# Reading an antibody interface on a bacterial SH3 domain

The surface covered by this antibody Fv is a patchwork of short strands and loops on an SH3 domain-containing protein from Lactococcus petauri. It mixes aromatic rings, small polar side chains and exposed charges.

Target sequence: ILRIPDASTPSPSGQGAGTYKVTASTLNVRDYPSTKKGKVVAAYSFGQSVNISEVITSEGMKWGTYTSYSGAKRYISMDYLKK

Starting Fv: VH: QVQLTESGPGLVAPSQSLSITCTVSGFSLTSSIVHWVRQPPGKGLEWLVVIEYNDDKKYNSALKSRLSISKDNSKSQVFLKMNSLQTDDTAMYYCARMGSETYWGQGTTLTVSS VL: DIELTQSPATLSVTPGDSVSLSCRASQSVDDFLHWYQQKSHESPRLLIKYANELMSGIPSRFSGSGSGTDFTLSINSVETEDFGMYFCQQLYNSPYTFGGGTKLEIK

The two are predicted to dock like this:
Amino acid sequence: ILRIPDASTPSPSGQGAGTYKVTASTLNVRDYPSTKKGKVVAAYSFGQSVNISEVITSEGMKWGTYTSYSGAKRYISMDYLKK
Amino acid sequence: QVQLTESGPGLVAPSQSLSITCTVSGFSLTSSIVHWVRQPPGKGLEWLVVIEYNDDKKYNSALKSRLSISKDNSKSQVFLKMNSLQTDDTAMYYCARMGSETYWGQGTTLTVSS
Amino acid sequence: DIELTQSPATLSVTPGDSVSLSCRASQSVDDFLHWYQQKSHESPRLLIKYANELMSGIPSRFSGSGSGTDFTLSINSVETEDFGMYFCQQLYNSPYTFGGGTKLEIK
């Protein structure tokens, strides 16, 4: 499991935007909002914060989106995030 | 549309092993965390084990030596094994996805009796 | 292991009464405490997540409060469908233990 090289950055509010806390021991970050097409590029640990800029639905799942410090689009399951 | 269904042997003799399968639909095991919980007749809920995204596993402390968990992502199945069964392992066994939304299976009964 | 102690073990009430159920943790679980309802021969149903977040579809007469070690589930004006078992569960640290339960029954 790779750690995220850049922290998530605040961005203009979209639906579901905000700072969330990770509720799973490990929560994968993907480069595309799909468990089949999206590669795991990093992971968060329990209790870490992530800034979500928007929540989208893809393949019947809710994904938090954010832009990493390096400008990459990232996708993380909302199932294991809380405010 | 999210659904979990447990299937198991129903009746097992003491000292034998339990093998129960949780079949899931409506979500992918590669992005979900599945727990096993049991409930003896007339008693409370007892958490057993969880399998994480990366196959990391966490176990009930008292039962760790007898429990194992695995999954097959392509078949959408999670497998629970418990060795050295005793009569007090008689219970309803549930699998559950515990996240922002929580979903439980209907459970499957295990009776351990000679 | 984090122990959850629920009290009382049994509450006997008349419909229309308001009640509070207690769950006490042996060490802090912050707000990682969930409340479930379970009726006879059914799977548990999540009522409240993270101490105070009411789940969609759960009547507003249910509420949760507390953080750290002391948690309360409140039911304002109990209805007949509310009778059954109530369990708390912590998801702060493995093993993710449950409390022993409180039975809510008709007087």
């Amino acid at each position: 499991i790779l750690r995220i090289p850049d922290a998530s950055t605040p961005s203009p509010s979209g639906q579901g935007a905000g700072t969330y806390k990770v509720t799973a021991s490990t929560l994968n970050v993907r480069d595309y909002p799909s468990t089949k097409k999206g590669k795991v590029v990093a992971a968060y640990s329990f209790g870490q914060s992530v800034n979500i800029s928007e929540v989208i639905t893809s393949e019947g799942m809710k994904w938090g989106t954010y832009t990493s410090y390096s400008g990459a689009k990232r996708y993380i399951s909302m199932d294991y995030l809380k405010k | 549309q999210v659904q979990l269904t447990e299937s198991g042997p129903g009746l097992v003799a003491p000292s034998q092993s339990l093998s129960i399968t949780c079949t899931v639909s409506g979500f992918s095991l590669t992005s979900s965390i599945v727990h096993w919980v049991r409930q003896p007749p007339g008693k409370g809920l007892e958490w057993l084990v969880v399998i994480e995204y990366n196959d990391d596993k966490k176990y009930n402390s008292a039962l760790k030596s007898r429990l194992s968990i695995s999954k097959d992502n392509s078949k959408s199945q999670v497998f629970l094994k418990m060795n050295s069964l005793q009569t007090d392992d008689t219970a309803m066994y549930y699998c559950a996805r515990m996240g922002s939304e929580t979903y439980w299976g209907q459970g499957t009964t295990l009776t351990v009796s000679s | 292991d984090i122990e959850l102690t629920q009290s009382p073990a049994t509450l006997s009430v008349t419909p229309g009464d308001s009640v509070s159920l207690s769950c006490r943790a042996s060490q802090s679980v912050d707000d990682f405490l969930h409340w479930y309802q379970q009726k006879s021969h059914e799977s548990p149903r999540l009522l409240i997540k993270y101490a105070n977040e009411l789940m969609s579809g759960i009547p507003s007469r249910f509420s949760g409060s507390g953080s750290g070690t002391d948690f309360t589930l409140s039911i304002n004006s109990v209805e007949t469908e509310d009778f059954g078992m109530y369990f708390c569960q912590q998801l702060y640290n493995s093993p993710y233990t449950f409390g022993g339960g409180t039975k809510l029954e008709i007087k």

Numbering is sequential along each chain, with no antibody scheme applied. At the start, the heavy chain (VH) covers target A24 through N28, R30, D79 and Y80, while the light chain (VL) covers target K21, T23, F46 and K82. All structures and binding changes here are computed from predicted interfaces, and none is measured. Each candidate is built on, and compared with, the current lead, initially the starting Fv.

## The loops around target Y80

The first candidate combines VH Y53I with VL F32R and is computed to be strongly unfavorable. Originally, VH Y53 lies against target T26, L27, N28 and Y80, and VL F32 against target K21, T23, F46 and K82. With both rings gone, no reliable pose emerges. An arginine between target lysines could be repelled, but either swap may be responsible.

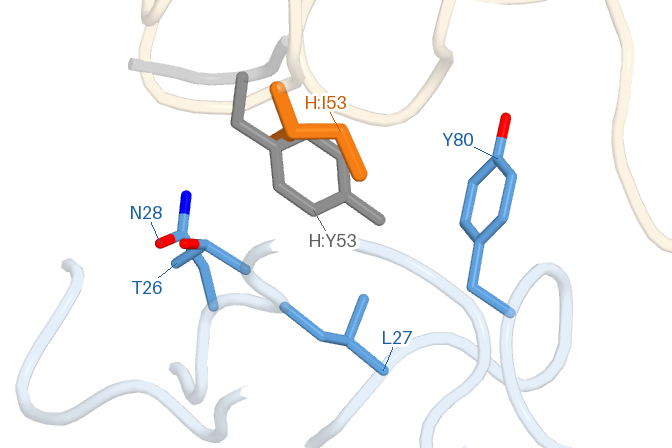
VH Y53I beside target T26, L27, N28 and Y80, with the old side chain gray, the new one orange and target residues blue. In every panel, a dashed line is a polar contact in that particular model; the discussion ignores those that don't recur across predictions.

VH S31G with VH S100A ranks higher and becomes the current lead. VH S31 only grazes target T35, M61 and Y80, and glycine keeps just the faint touch on Y80. VH A100, like the serine, rests on target D79 and shares a backbone-to-backbone hydrogen bond with it, which needs no hydroxyl. Nearby, VH S28 gains a hydrogen bond to target T35 and VH T30 settles against that residue, which may explain the gain.

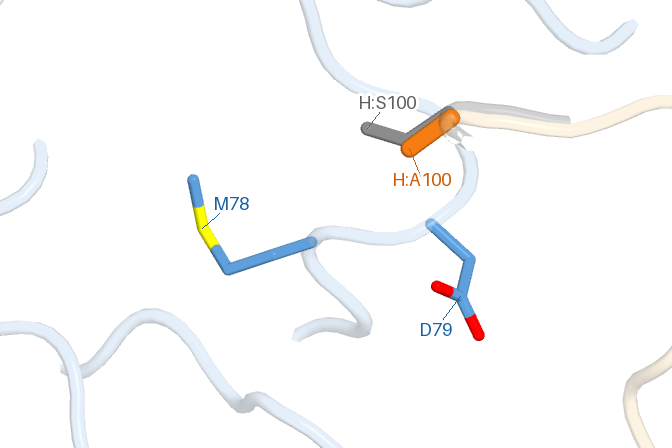
VH S100A with target M78 and D79.

For VH E52L with VH Y53R, the predicted effect is strongly negative. In the current lead, VH E52 brushes target S25 and VH Y53 covers target L27, N28 and Y80. The candidate has no trustworthy pose, so its contacts offer no explanation. Removing an acid and adding a base side by side may simply change this loop too much.

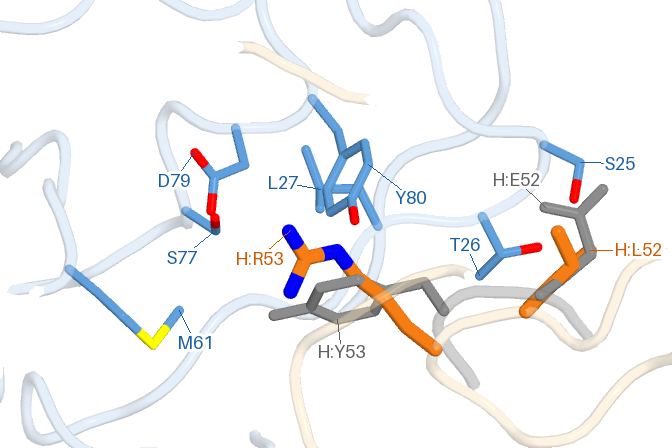
VH E52L and Y53R, laid onto the earlier design's pose, with target S25, T26, L27 and Y80.

Pairing VH S28F with VH Y53P is predicted to improve binding, and both swaps are carried forward. VH F28 trades the serine's hydrogen bond to target T35 for contact with target K36, whose long hydrocarbon stem can suit a ring. VH T30 now hydrogen-bonds to target T35. Proline gives up the tyrosine's contacts, and VH N54 leaves target T26, so the gains near K36 may outweigh those losses. The tyrosine appears dispensable.

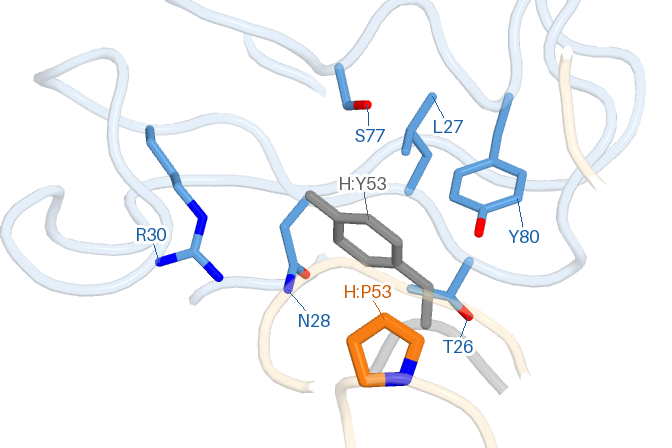
VH Y53P with target T26, L27, N28 and Y80.

The candidate carrying VH I33S and VL L91D ranks far lower. VH I33 sits against target A24 and Y80 and makes a backbone hydrogen bond to Y80, whereas serine hardly reaches that ring. VL D91 loses the leucine's faint contact with target F46. The pose shifts toward target G60 and M78, separating VH A100 from target D79 and breaking a hydrogen bond between VH E52 and target S25. The isoleucine may hold the Fv in register, though the added acid could also matter.

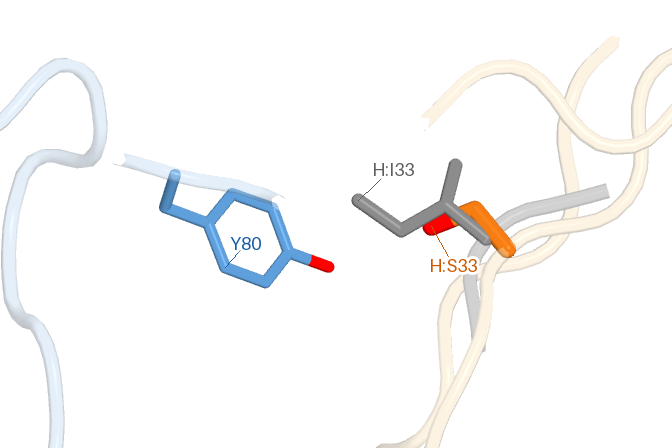
VH I33S with target Y80, the old binder laid onto the new pose.

VH V34I together with VH P53L is computed to be favorable, giving a new current lead. Neither valine nor isoleucine at VH 34 keeps hold of the target, so any effect there is probably indirect. Leucine reaches target L27 and Y80, which proline did not. Covering these nonpolar surfaces plausibly outweighs the loss of VH T30's hydrogen bond to target T35.

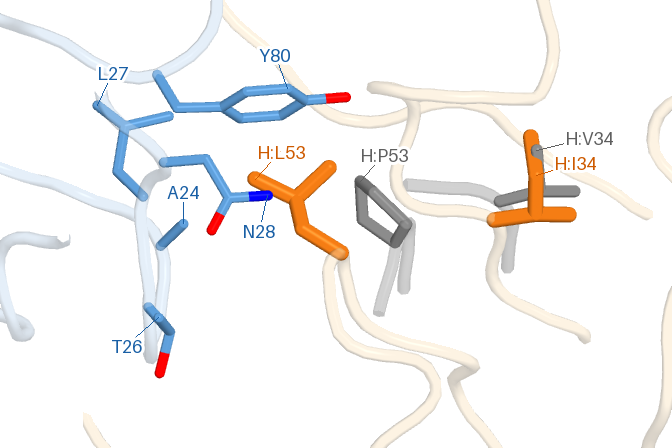
VH P53L and V34I with target A24, L27, N28 and Y80.

Combining VH G31S and VH I33R is predicted to be very harmful. Serine adds a hydrogen bond to target T35 and contact with M61, but arginine loses the isoleucine's hold on target A24 and Y80, only skimming the latter. The pose moves again, pulling VH E52 from target S25 and VH L53 from target L27. New contacts toward target E59 and G60 apparently cannot compensate. Both a small polar and a long charged residue at VH 33 have now accompanied a displaced Fv.

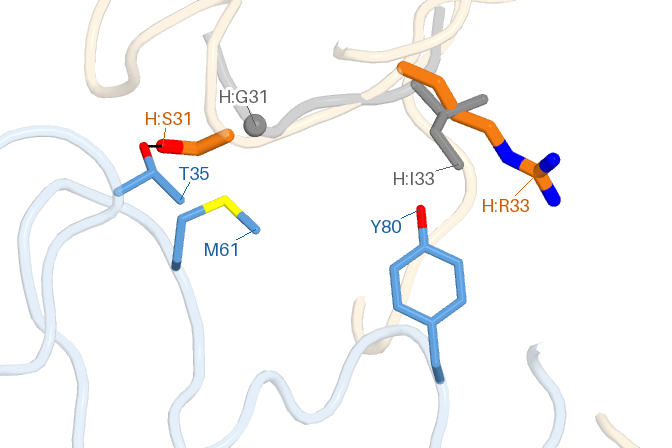
VH G31S and I33R with target T35, M61 and Y80, the old binder laid onto the new pose.

## The light chain at target K82

VH T30I with VL F32I is predicted to impair binding severely. VH 30 touches target T35 with either side chain. The visible change is at VL 32, where phenylalanine spans target K21, T23, F46 and K82 but isoleucine reaches only K82. This patch seems to call for a broad, flat ring, beyond mere hydrophobicity.

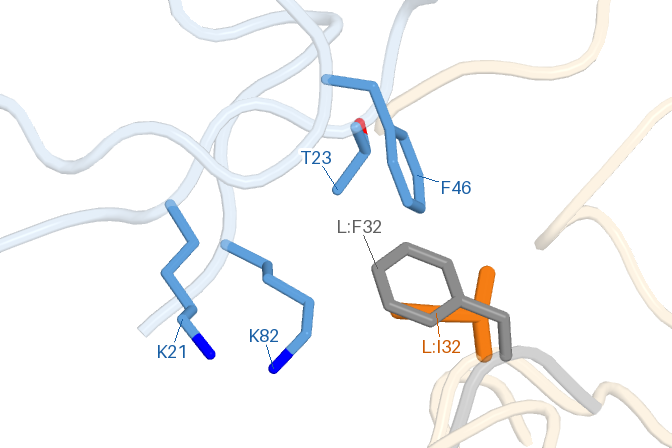
VL F32I with target K21, T23, F46 and K82.

The predicted effect of VL D31N plus VL L91I is negative. VL D31 forms a salt bridge with target K82, while asparagine, similar in shape but neutral, makes only glancing contact. VL 91 stays at the fringe of target F46, and VL F32 slips off target K21 and T23. The lost charge is a likely cause, perhaps compounded by that slip.

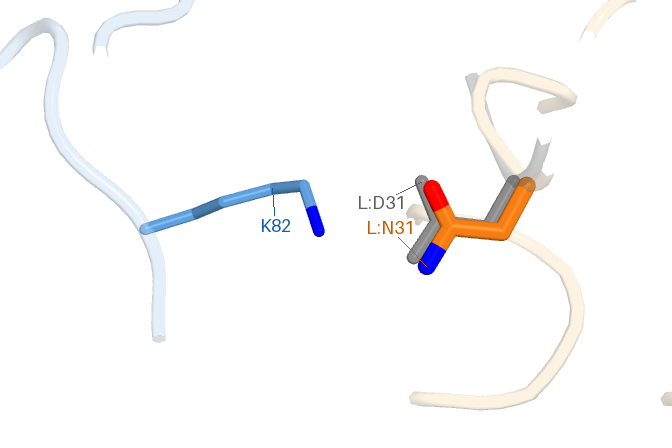
VL D31N with target K82.

## The heavy chain at target N28, T35 and D79

A candidate with VH I33L and VH L53N ranks lower. Leucine at VH 33 preserves the contact and backbone hydrogen bond with target Y80 but loses target A24. VH N53 keeps target L27, leaves Y80, and hydrogen-bonds to target N28, including its backbone. Polar groups must shed water to form such bonds, so these may not repay the lost nonpolar contact.

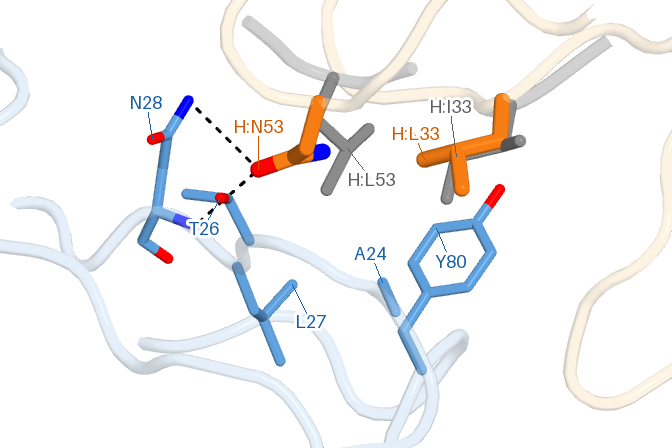
VH L53N and I33L with target A24, L27, N28 and Y80.

VH T30I paired with VH A100D is computed to be unfavorable. The contacts do not explain this: VH 30 still meets target T35, and VH 100 keeps its contact and backbone bond with target D79. Repulsion between neighboring aspartates is a reasonable guess, although T30I has not been tried alone.

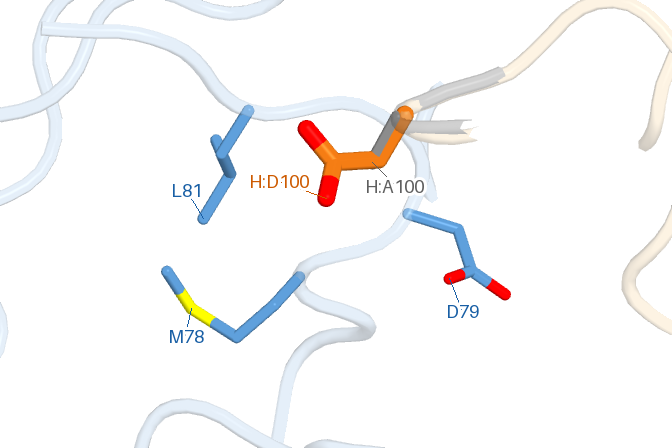
VH A100D with target M78, D79 and L81.

Swapping in VH T30Y and VL L91S is predicted to be harmful. Tyrosine lies against target T35 as threonine does, and serine, like leucine, scarcely meets target F46. The larger ring finds no new partner, and the contacts leave the cause of the decline open.

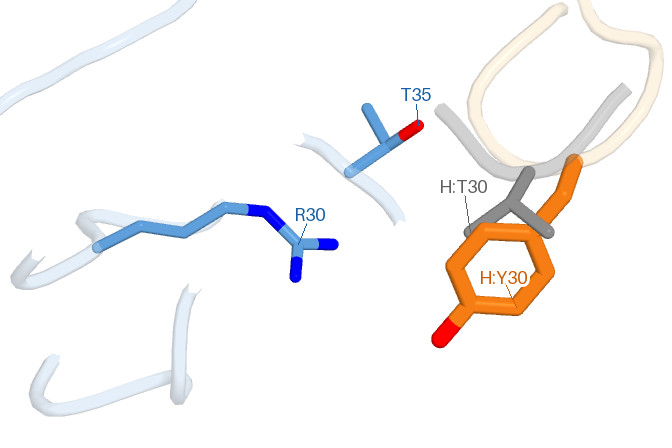
VH T30Y with target R30 and T35.

## The rings facing target T23 and F46

VL Y50E with VL Y92L ranks much lower. VL Y50 covers target T23 and K82, whereas glutamate keeps only K82, with no salt bridge despite the opposite charges. VL L92 still meets target F46. Elsewhere, VH I33 loses target A24 and VL F32 loses target K21, while VH F28 and T30 gain contacts with target E59 and T35, respectively. The tyrosines may therefore help seat neighboring loops.

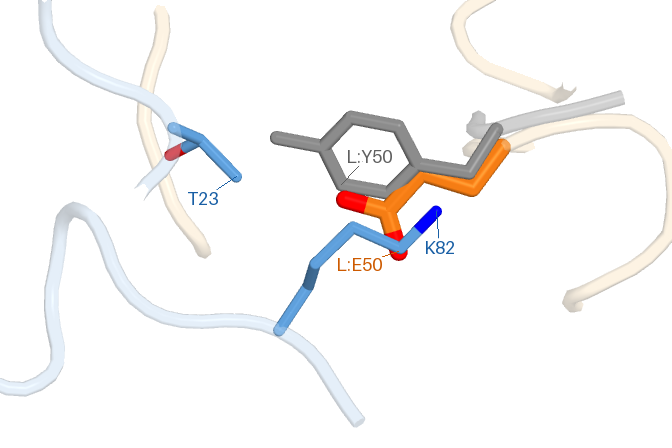
VL Y50E with target T23 and K82.

Together, VH A100G and VL F32L are predicted to impair binding. Glycine retains the backbone bond to target D79 but lacks the methyl group that rested against it. Leucine holds target F46 and K82 while releasing K21 and T23. Both swaps shrink the contact surface, and a new contact between VH F28 and target E59 seems insufficient to offset that.

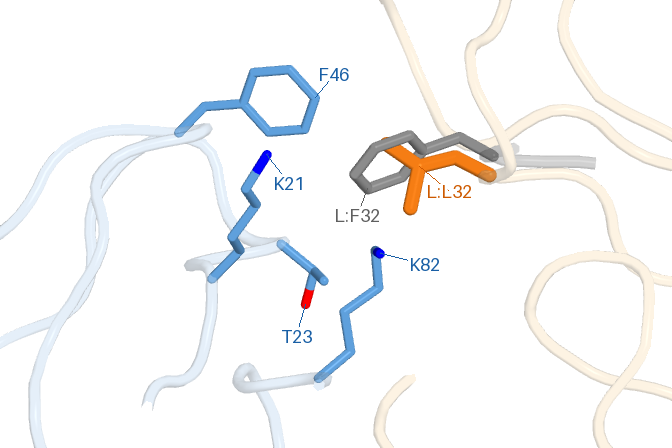
VL F32L with target K21, T23, F46 and K82.

VH K58R with VL Y92F is predicted to be harmless, ranking about level, and the current lead stays. Arginine drops the lysine's marginal touch on target S25. Phenylalanine meets target F46 just as tyrosine does, suggesting that the hydroxyl contributes little.

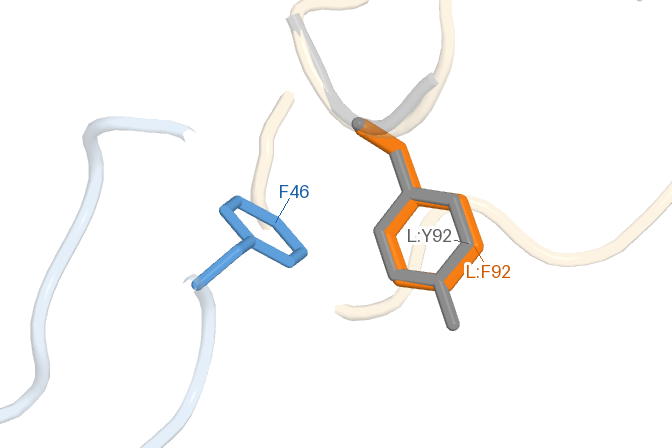
VL Y92F with target F46.

## The whole interface

The best design overall carries VH S28F, S31G, V34I, Y53L and S100A, with VL unchanged. It ranks far higher than the start, and its interface is predicted with confidence.

Final Fv: VH: QVQLTESGPGLVAPSQSLSITCTVSGFFLTGSIIHWVRQPPGKGLEWLVVIELNDDKKYNSALKSRLSISKDNSKSQVFLKMNSLQTDDTAMYYCARMGAETYWGQGTTLTVSS VL: DIELTQSPATLSVTPGDSVSLSCRASQSVDDFLHWYQQKSHESPRLLIKYANELMSGIPSRFSGSGSGTDFTLSINSVETEDFGMYFCQQLYNSPYTFGGGTKLEIK

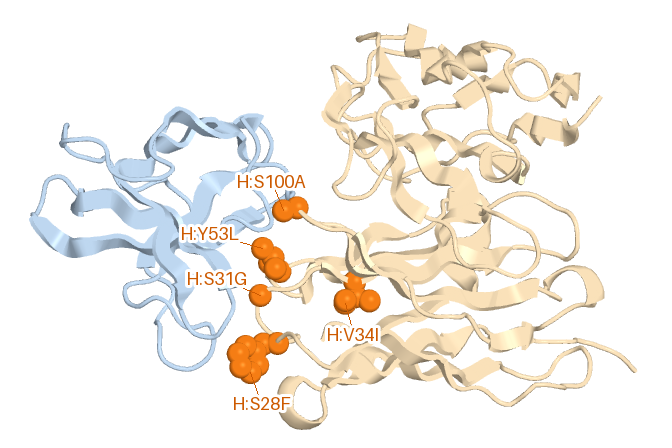
The final complex, with the target pale blue, the binder pale orange and side chains that differ from the start as orange spheres.

Because swaps come in pairs, preferences at single positions remain inferences. On the heavy chain, the predictions favor isoleucine at VH 33 against target A24 and Y80, leucine at VH 53 against target L27 and Y80, and a small, neutral alanine at VH 100 beside target D79. VH F28 and T30 suit target K36 and T35. The favored design also keeps hydrogen bonds from VH E52 and N54 to target S25 and N28, and a salt bridge from VH R97, never varied here, to target D79.

On the light chain, the predictions favor aromatic rings: VL F32 across target K21, T23, F46 and K82, VL Y50 over target T23 and K82, and tyrosine or phenylalanine at VL 92 against target F46. An acid at VL 31 suits target K82.

The predictions argue against polar or charged residues at VH 33, an acid at VH 100, bulkier residues at VH 30, non-aromatic replacements at VL 32 or 50, and trading nonpolar contact around target Y80 for extra hydrogen bonds.